User: The target is UPF0102 protein FJZ97_07270, from Chloroflexota.

Target sequence: MSPPSLGAWGEARAREHLLAQGYTLLASNWRCREGELDLVAEIEGTLVFVEVKTRRSTAYGRPEEAISARKARHLVQAALSYLEASQVADRDWRVDVIAITAARGPRLVQLEHFVDALHGERA

Starting minibinder sequence: SPLVDAMNALLDISIARAGLPRRARREGRSGREQRAVRRYVNERNRPTAKRYIELLKRRRELEAQ

Predicted complex (target, then binder):
Amino acid sequence: MSPPSLGAWGEARAREHLLAQGYTLLASNWRCREGELDLVAEIEGTLVFVEVKTRRSTAYGRPEEAISARKARHLVQAALSYLEASQVADRDWRVDVIAITAARGPRLVQLEHFVDALHGERA
Amino acid sequence: SPLVDAMNALLDISIARAGLPRRARREGRSGREQRAVRRYVNERNRPTAKRYIELLKRRRELEAQ
């Protein structure tokens, strides 16, 4: 059995965080033709699609918290596909980012949970 | 394809409405207040999202024939 990738390790840390914060986990690595969702969770009737970003702790790198326009498109496509597949089109939903910094080993250095990480284009 | 073009247009609108407007996003708000703003945004976006989902179902049906 191979050791998990850094990404898989980071997703495990994110799952632990969500459970500790009272979320219910509904899916991991959910895929459809249009895209993929790292984690799908629920809290207080809201579906939360979580993008997990994991980076090594080096002198020169930190995880980006922002979601690029291209990634946002894929995430929303996948989210809408999930809503259809799960027959919950009326459910409130949002996209969060969990950014994880890992040291060698790997070891958790920092976890930041950015709630509602998609930004509208205009006020 | 016309179906794909319609879906892309609806997706662009859904993305624009999926994020919180800058004005609606305020530091220091409680989780309850944030959820209320999110609910308002989702209600305004819901008709577009439903239409996208309808077209997605149609595309899947055509592909399964």

Model: Every structure and binding effect here comes from a prediction model, not a laboratory measurement.

User: Should the binder's Arg35Gly variant bind worse than the starting design?

Model: Yes, it is predicted to bind worse. Arg35, in the binder's second helix, forms a salt bridge with target Glu44, which glycine cannot replace. Binder Lys50 also loses its bridge to target Asp90, and a new one from binder Arg22 to target Glu65 apparently fails to compensate. The starting design remains the current lead.

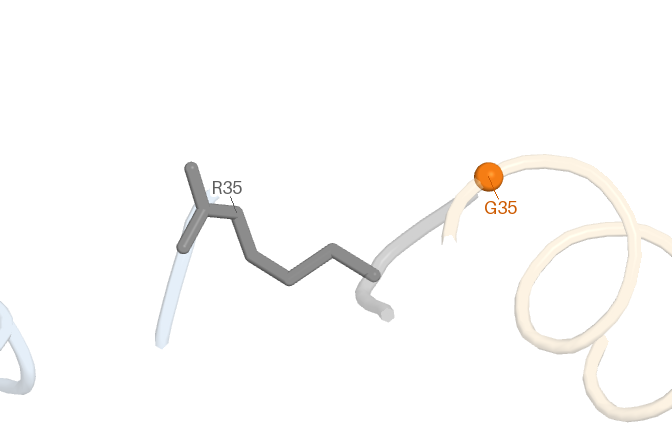
Arg35Gly, with the old side chain gray and the new residue orange; target residues are blue in close-ups, but none is near enough here. In every panel, a dashed line is a polar contact in that particular model; the discussion ignores those that don't recur across predictions.

User: Is Leu11Glu likely to make the binder stickier?

Model: No, it is predicted to be far less sticky. Leu11, in the first helix, rests against target Arg73, Val76 and Gln77, and with glutamate no reliable binding arrangement emerges. A short, negatively charged side chain may be costly to bury beside that valine.

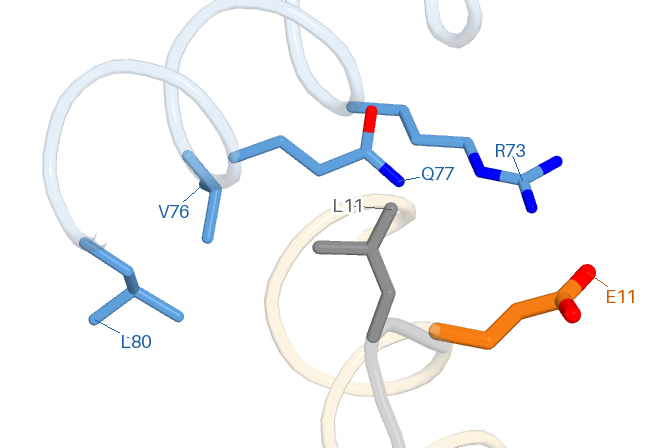
Leu11Glu with target Arg73, Val76, Gln77 and Leu80.

User: Do Leu11Phe and Arg25Val together render the binder less effective?

Model: Yes, far less effective in the prediction, which cannot place the binder with confidence. The pair replaces both the leucine beside target Val76 and an arginine that hydrogen-bonds to the target's Asp116 backbone and touches its His119. A bulky ring, the missing hydrogen bond or both could be responsible.

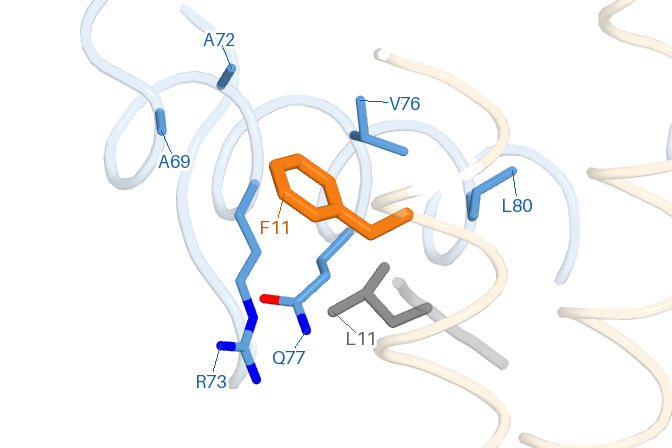
Leu11Phe with target residues including Arg73, Val76 and Gln77.

User: Would Leu11Met disrupt binding?

Model: Yes, predicted binding weakens. Methionine still meets target Arg73 and Val76 but trades Gln77 for Ala72. The binder shifts, bringing its Met7 onto this patch and breaking the salt bridge from its Asp12 to target Arg73. Being hydrophobic is apparently not enough to stand in for leucine.

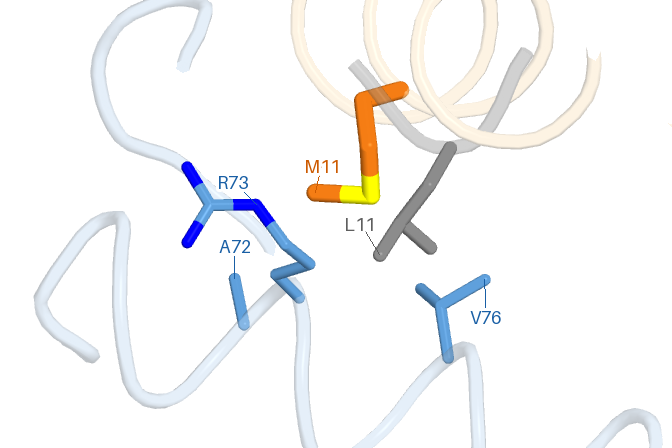
Leu11Met with target Ala72, Arg73 and Val76.

User: Should the Ser14His variant bind worse than the current lead?

Model: No, it is expected to bind better. Serine, in the first helix, only grazes target Val76 and Leu80, whereas histidine settles against target Val76 and Trp93. The larger ring probably fills space over this hydrophobic patch that serine leaves open. Ser14His is carried forward.

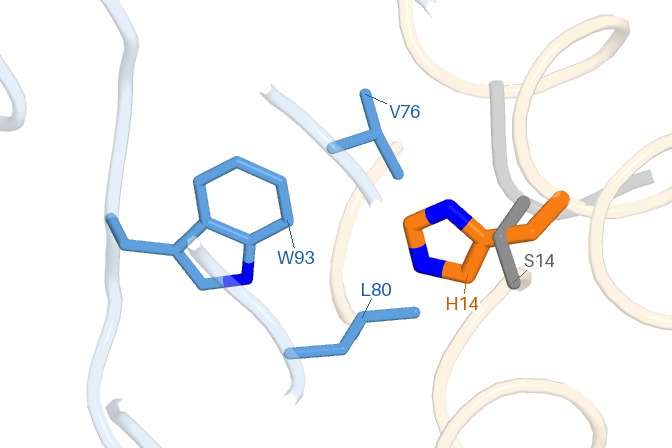
Ser14His with target Val76, Leu80 and Trp93.

User: Is Gly19Ala likely to make the binder stickier?

Model: No, the prediction is much weaker binding. Gly19, in the first helix, skims target Leu118, His119 and Gly120, and the alanine variant has no dependable docking position. There may be too little room for even a methyl group, or the backbone may need glycine's flexibility.

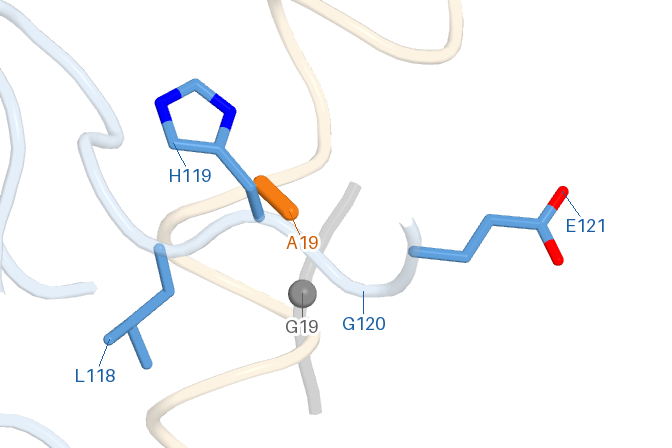
Gly19Ala with target Leu118, His119, Gly120 and Glu121.

User: Does Ile15Gln render the binder less effective?

Model: Yes, it is modelled as far less effective. Ile15, in the first helix, lies against target Arg73 and Val76, while glutamine only brushes target Leu118 through Gly120. The binder moves, and its Asp12 loses the bridge to target Arg73. A polar amide seems a poor substitute for branched hydrocarbon on this surface.

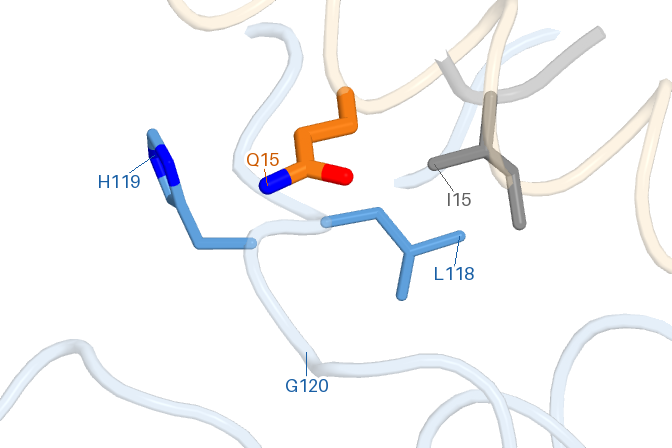
Ile15Gln with target Leu118, His119 and Gly120.

User: Would Ala18Met with Glu54Ala disrupt binding?

Model: No, the pair enhances predicted binding. Ala18, in the first helix, hardly reaches target Leu118, but methionine spans target Val76, Trp93 and Leu118. Position 54, in the second helix, has no lasting target contact before or after. Fuller hydrophobic packing is a plausible reason, though neither change is tested alone. Both join the current lead.

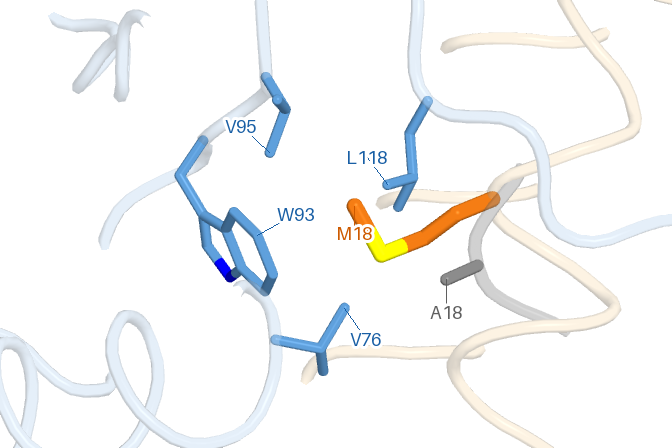
Ala18Met with target Val76, Trp93, Val95 and Leu118.

User: Should a variant with Met18His and Arg59Leu bind worse than the current lead?

Model: Yes, far worse by prediction, with no trustworthy placement on the target. Histidine puts a polar ring where methionine meets that hydrophobic cluster. In the second helix, Arg59Leu removes a salt bridge to target Glu34, along with a possible repulsion from target Arg33. Either change could account for the drop.

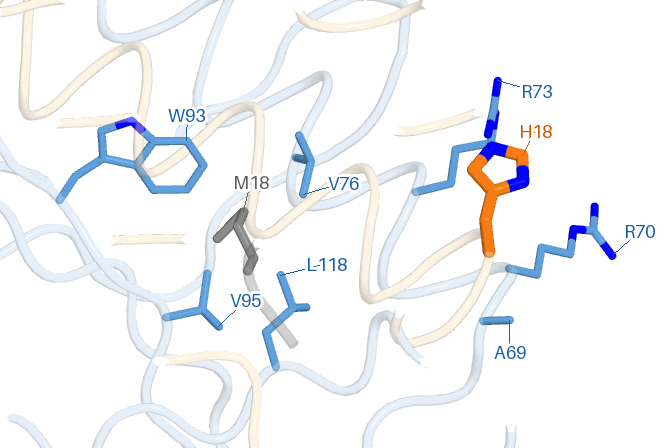
Met18His with target residues including Val76, Trp93 and Leu118.

User: Is Arg51Ile likely to make the binder stickier?

Model: Yes, it is predicted to be stickier. Neither residue at this second-helix position holds a contact with the target, so direct contacts do not explain the gain. Elsewhere, binder His14 trades target Trp93 for Leu80, binder Met18 trades target Val76 for Arg94, and binder Arg22 picks up target Ala117. Arg51Ile is carried forward.

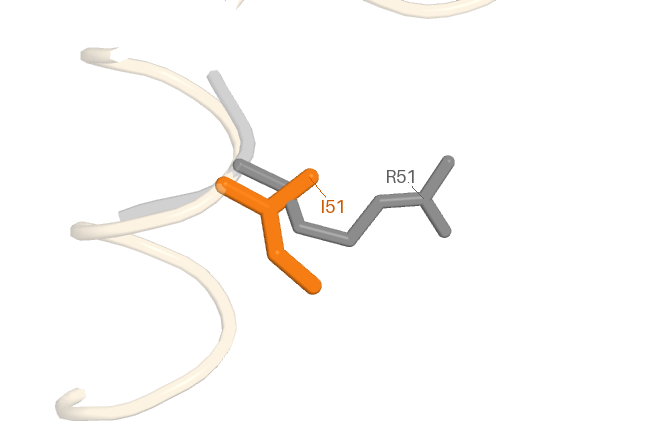
Arg51Ile, with no target residue near enough to draw.

User: Do Lys50Tyr and Glu63Asp render the binder less effective?

Model: Yes, computed binding falls sharply. Both sit in the second helix. Lys50 leans on target Asp90, while tyrosine meets target Ala89 instead, and position 63 keeps its salt bridge to target Arg33. Losing a positive charge beside the target's aspartate may matter, but first-helix contacts also rearrange, and the two changes cannot be separated.

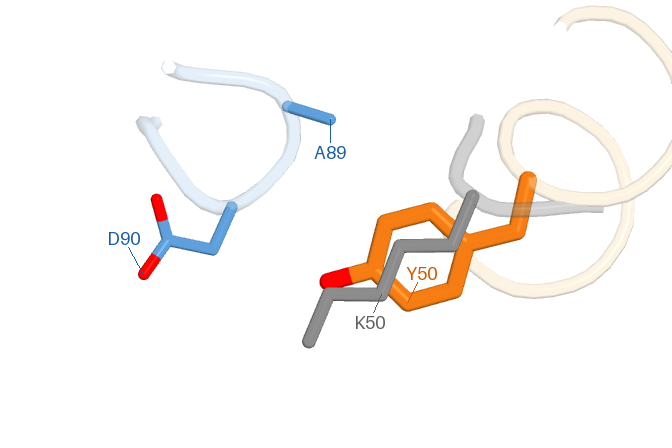
Lys50Tyr with target Ala89 and Asp90.

User: Would Lys50Asp with Tyr52Phe disrupt binding?

Model: Yes, predicted binding is severely disrupted, and the binder shifts. Asp50 gives up the contact with target Asp90 and only grazes Ala89. Binder Phe52 keeps tyrosine's contact with target Leu80 and adds Gln77. Repulsion between the two aspartates is plausible, although losing the tyrosine hydroxyl could contribute too.

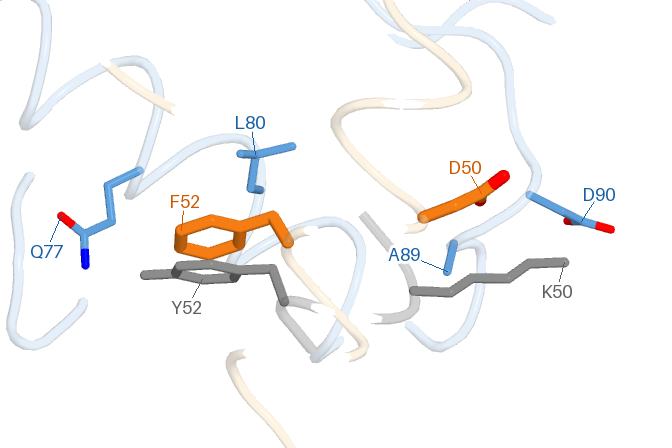
Tyr52Phe and Lys50Asp with target Gln77, Leu80, Ala89 and Asp90.

User: Should the Leu11Lys variant bind worse than the current lead?

Model: No, it is expected to bind about the same. Lysine gives up leucine's packing against target Arg73 and Val76, but lies along target Gln77 and hydrogen-bonds to it. Binder Asn8 loses its hydrogen bond to target Arg73. Lysine's long stem and hydrogen-donating tip may offset these losses. The current lead keeps leucine.

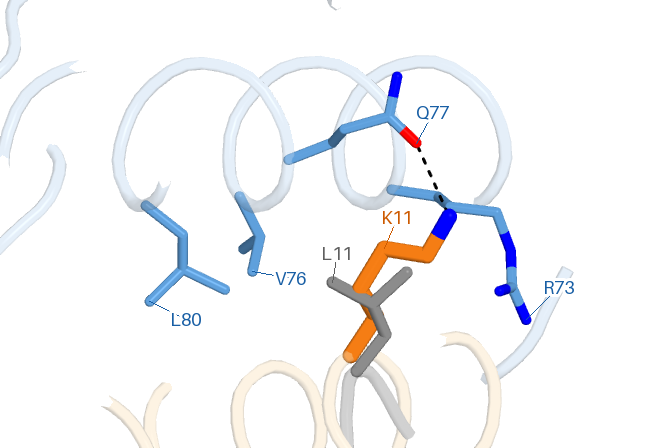
Leu11Lys with target Arg73, Val76, Gln77 and Leu80.

User: Are Arg22Pro and Ile53Val likely to make the binder stickier?

Model: No, far less sticky in the model, which finds no convincing complex. Binder Arg22 bridges to target Glu65, touches Ala117 and hydrogen-bonds to His119, while binder Ile53 sits against target Leu83, Glu84 and Ala89. Proline cannot supply those polar bonds and may distort the first helix, and valine has less reach, so either could be at fault.

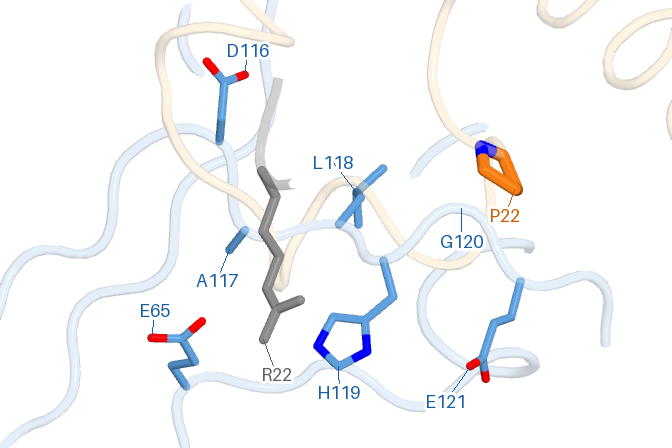
Arg22Pro with target residues including Glu65, Ala117 and His119.

User: Does Asp12Glu render the binder less effective?

Model: No, it is predicted to be about equally effective. Either acid at this first-helix position forms the salt bridge with target Arg73, which suggests that the pairing tolerates a little extra length. The current lead keeps aspartate.

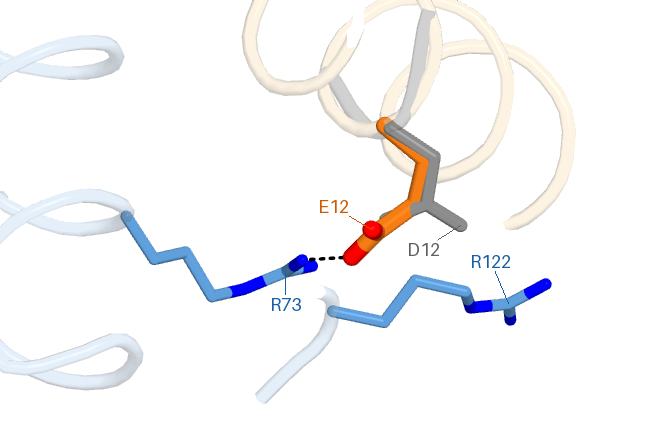
Asp12Glu with target Arg73 and Arg122.

User: Would Arg38Trp with Ile53Gly disrupt binding?

Model: Yes, modelled binding suffers greatly. In the second helix, Arg38 forms a salt bridge with target Asp116, which tryptophan merely brushes. Glycine reduces Ile53's packing against target Leu83, Glu84 and Ala89 to a faint touch on Glu84, and may also loosen the helix. How much each loss matters is unresolved.

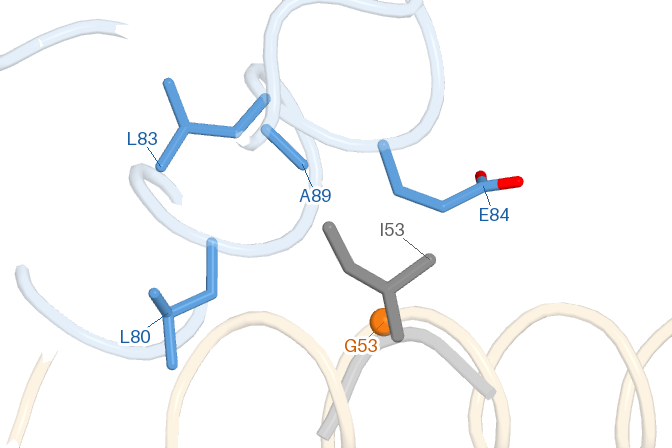
Ile53Gly with target Leu80, Leu83, Glu84 and Ala89.

User: Should a variant with Met18Ile and Arg60Gln bind worse than the current lead?

Model: Yes, it is predicted to bind worse. Isoleucine retains methionine's contacts with target Trp93 and Leu118 but misses Arg94. In the second helix, neutral glutamine turns Arg60's salt bridge with target Glu84 into a glancing contact. Shorter reach and lost charge pairing may both contribute.

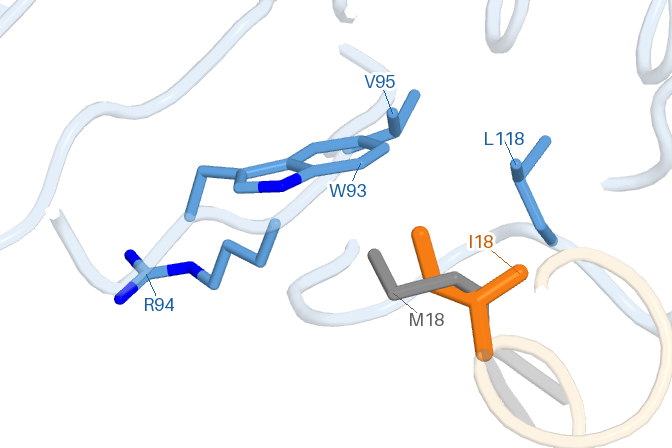
Met18Ile with target Trp93, Arg94, Val95 and Leu118.

User: Is Gly19Phe likely to make the binder stickier?

Model: No, it is expected to be much less sticky. Where glycine skims target Leu118 through Gly120, phenylalanine presses against target Ala72 and Leu118. The binder shifts, and its His14, Ile15 and Met18 lose target Leu80, Gly120 and Arg94, respectively. Together with the alanine result, this suggests that a side chain here upsets the fit.

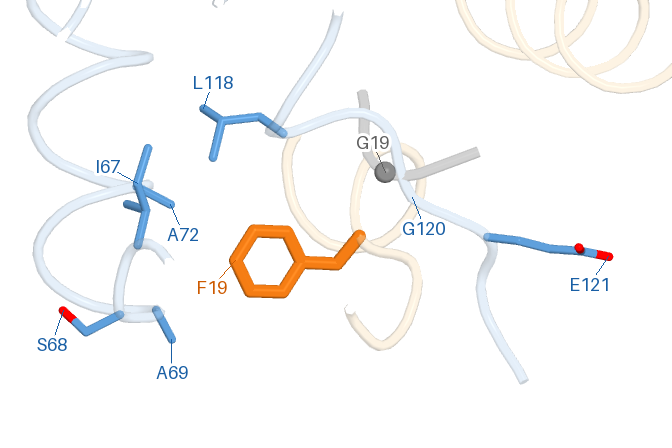
Gly19Phe with target residues including Ala72, Leu118 and Gly120.

User: Which design comes out best overall?

Model: The one carrying Ser14His, Ala18Met, Arg51Ile and Glu54Ala. It is predicted to bind far better than the starting design, and its interface is modelled with confidence.

Final sequence: SPLVDAMNALLDIHIARMGLPRRARREGRSGREQRAVRRYVNERNRPTAKIYIALLKRRRELEAQ

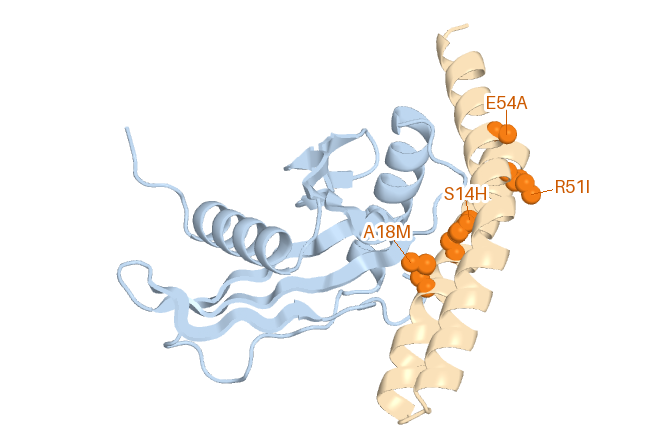
The final complex, with the target pale blue, the binder pale orange and the side chains that differ from the start as orange spheres.

User: What does this target want from a binder?

Model: The predictions favor a first helix that covers the target's Val76, Leu80, Trp93 and Leu118. On the binder, that means histidine rather than serine at 14, a hydrophobic side chain such as isoleucine at 15, probably a long, flexible methionine at 18, and glycine at 19. Position 11 accepts leucine or lysine. In the second helix, Tyr52 and Ile53 extend the packing over target Leu80 and Leu83, and isoleucine is favored over arginine at 51 despite making no steady contact.

Around this core, the models pair opposite charges. Binder acids at 12 and 63 meet target Arg73 and Arg33, and binder arginines at 22, 38, 46, 59 and 60 meet target Glu65, Asp116, Asp92, Glu34 and Glu84, respectively. Binder Lys50 lies beside target Asp90. Most of these are supported only by modelled contacts or paired changes, so their individual worth is uncertain.

The predictions argue against adding a side chain at binder position 19, and against glutamine at 15, glutamate or methionine at 11, and glycine at 35. More tentatively, they discourage a polar ring at 18, a smaller residue at 53, and removing the positive charges that face the target's acids.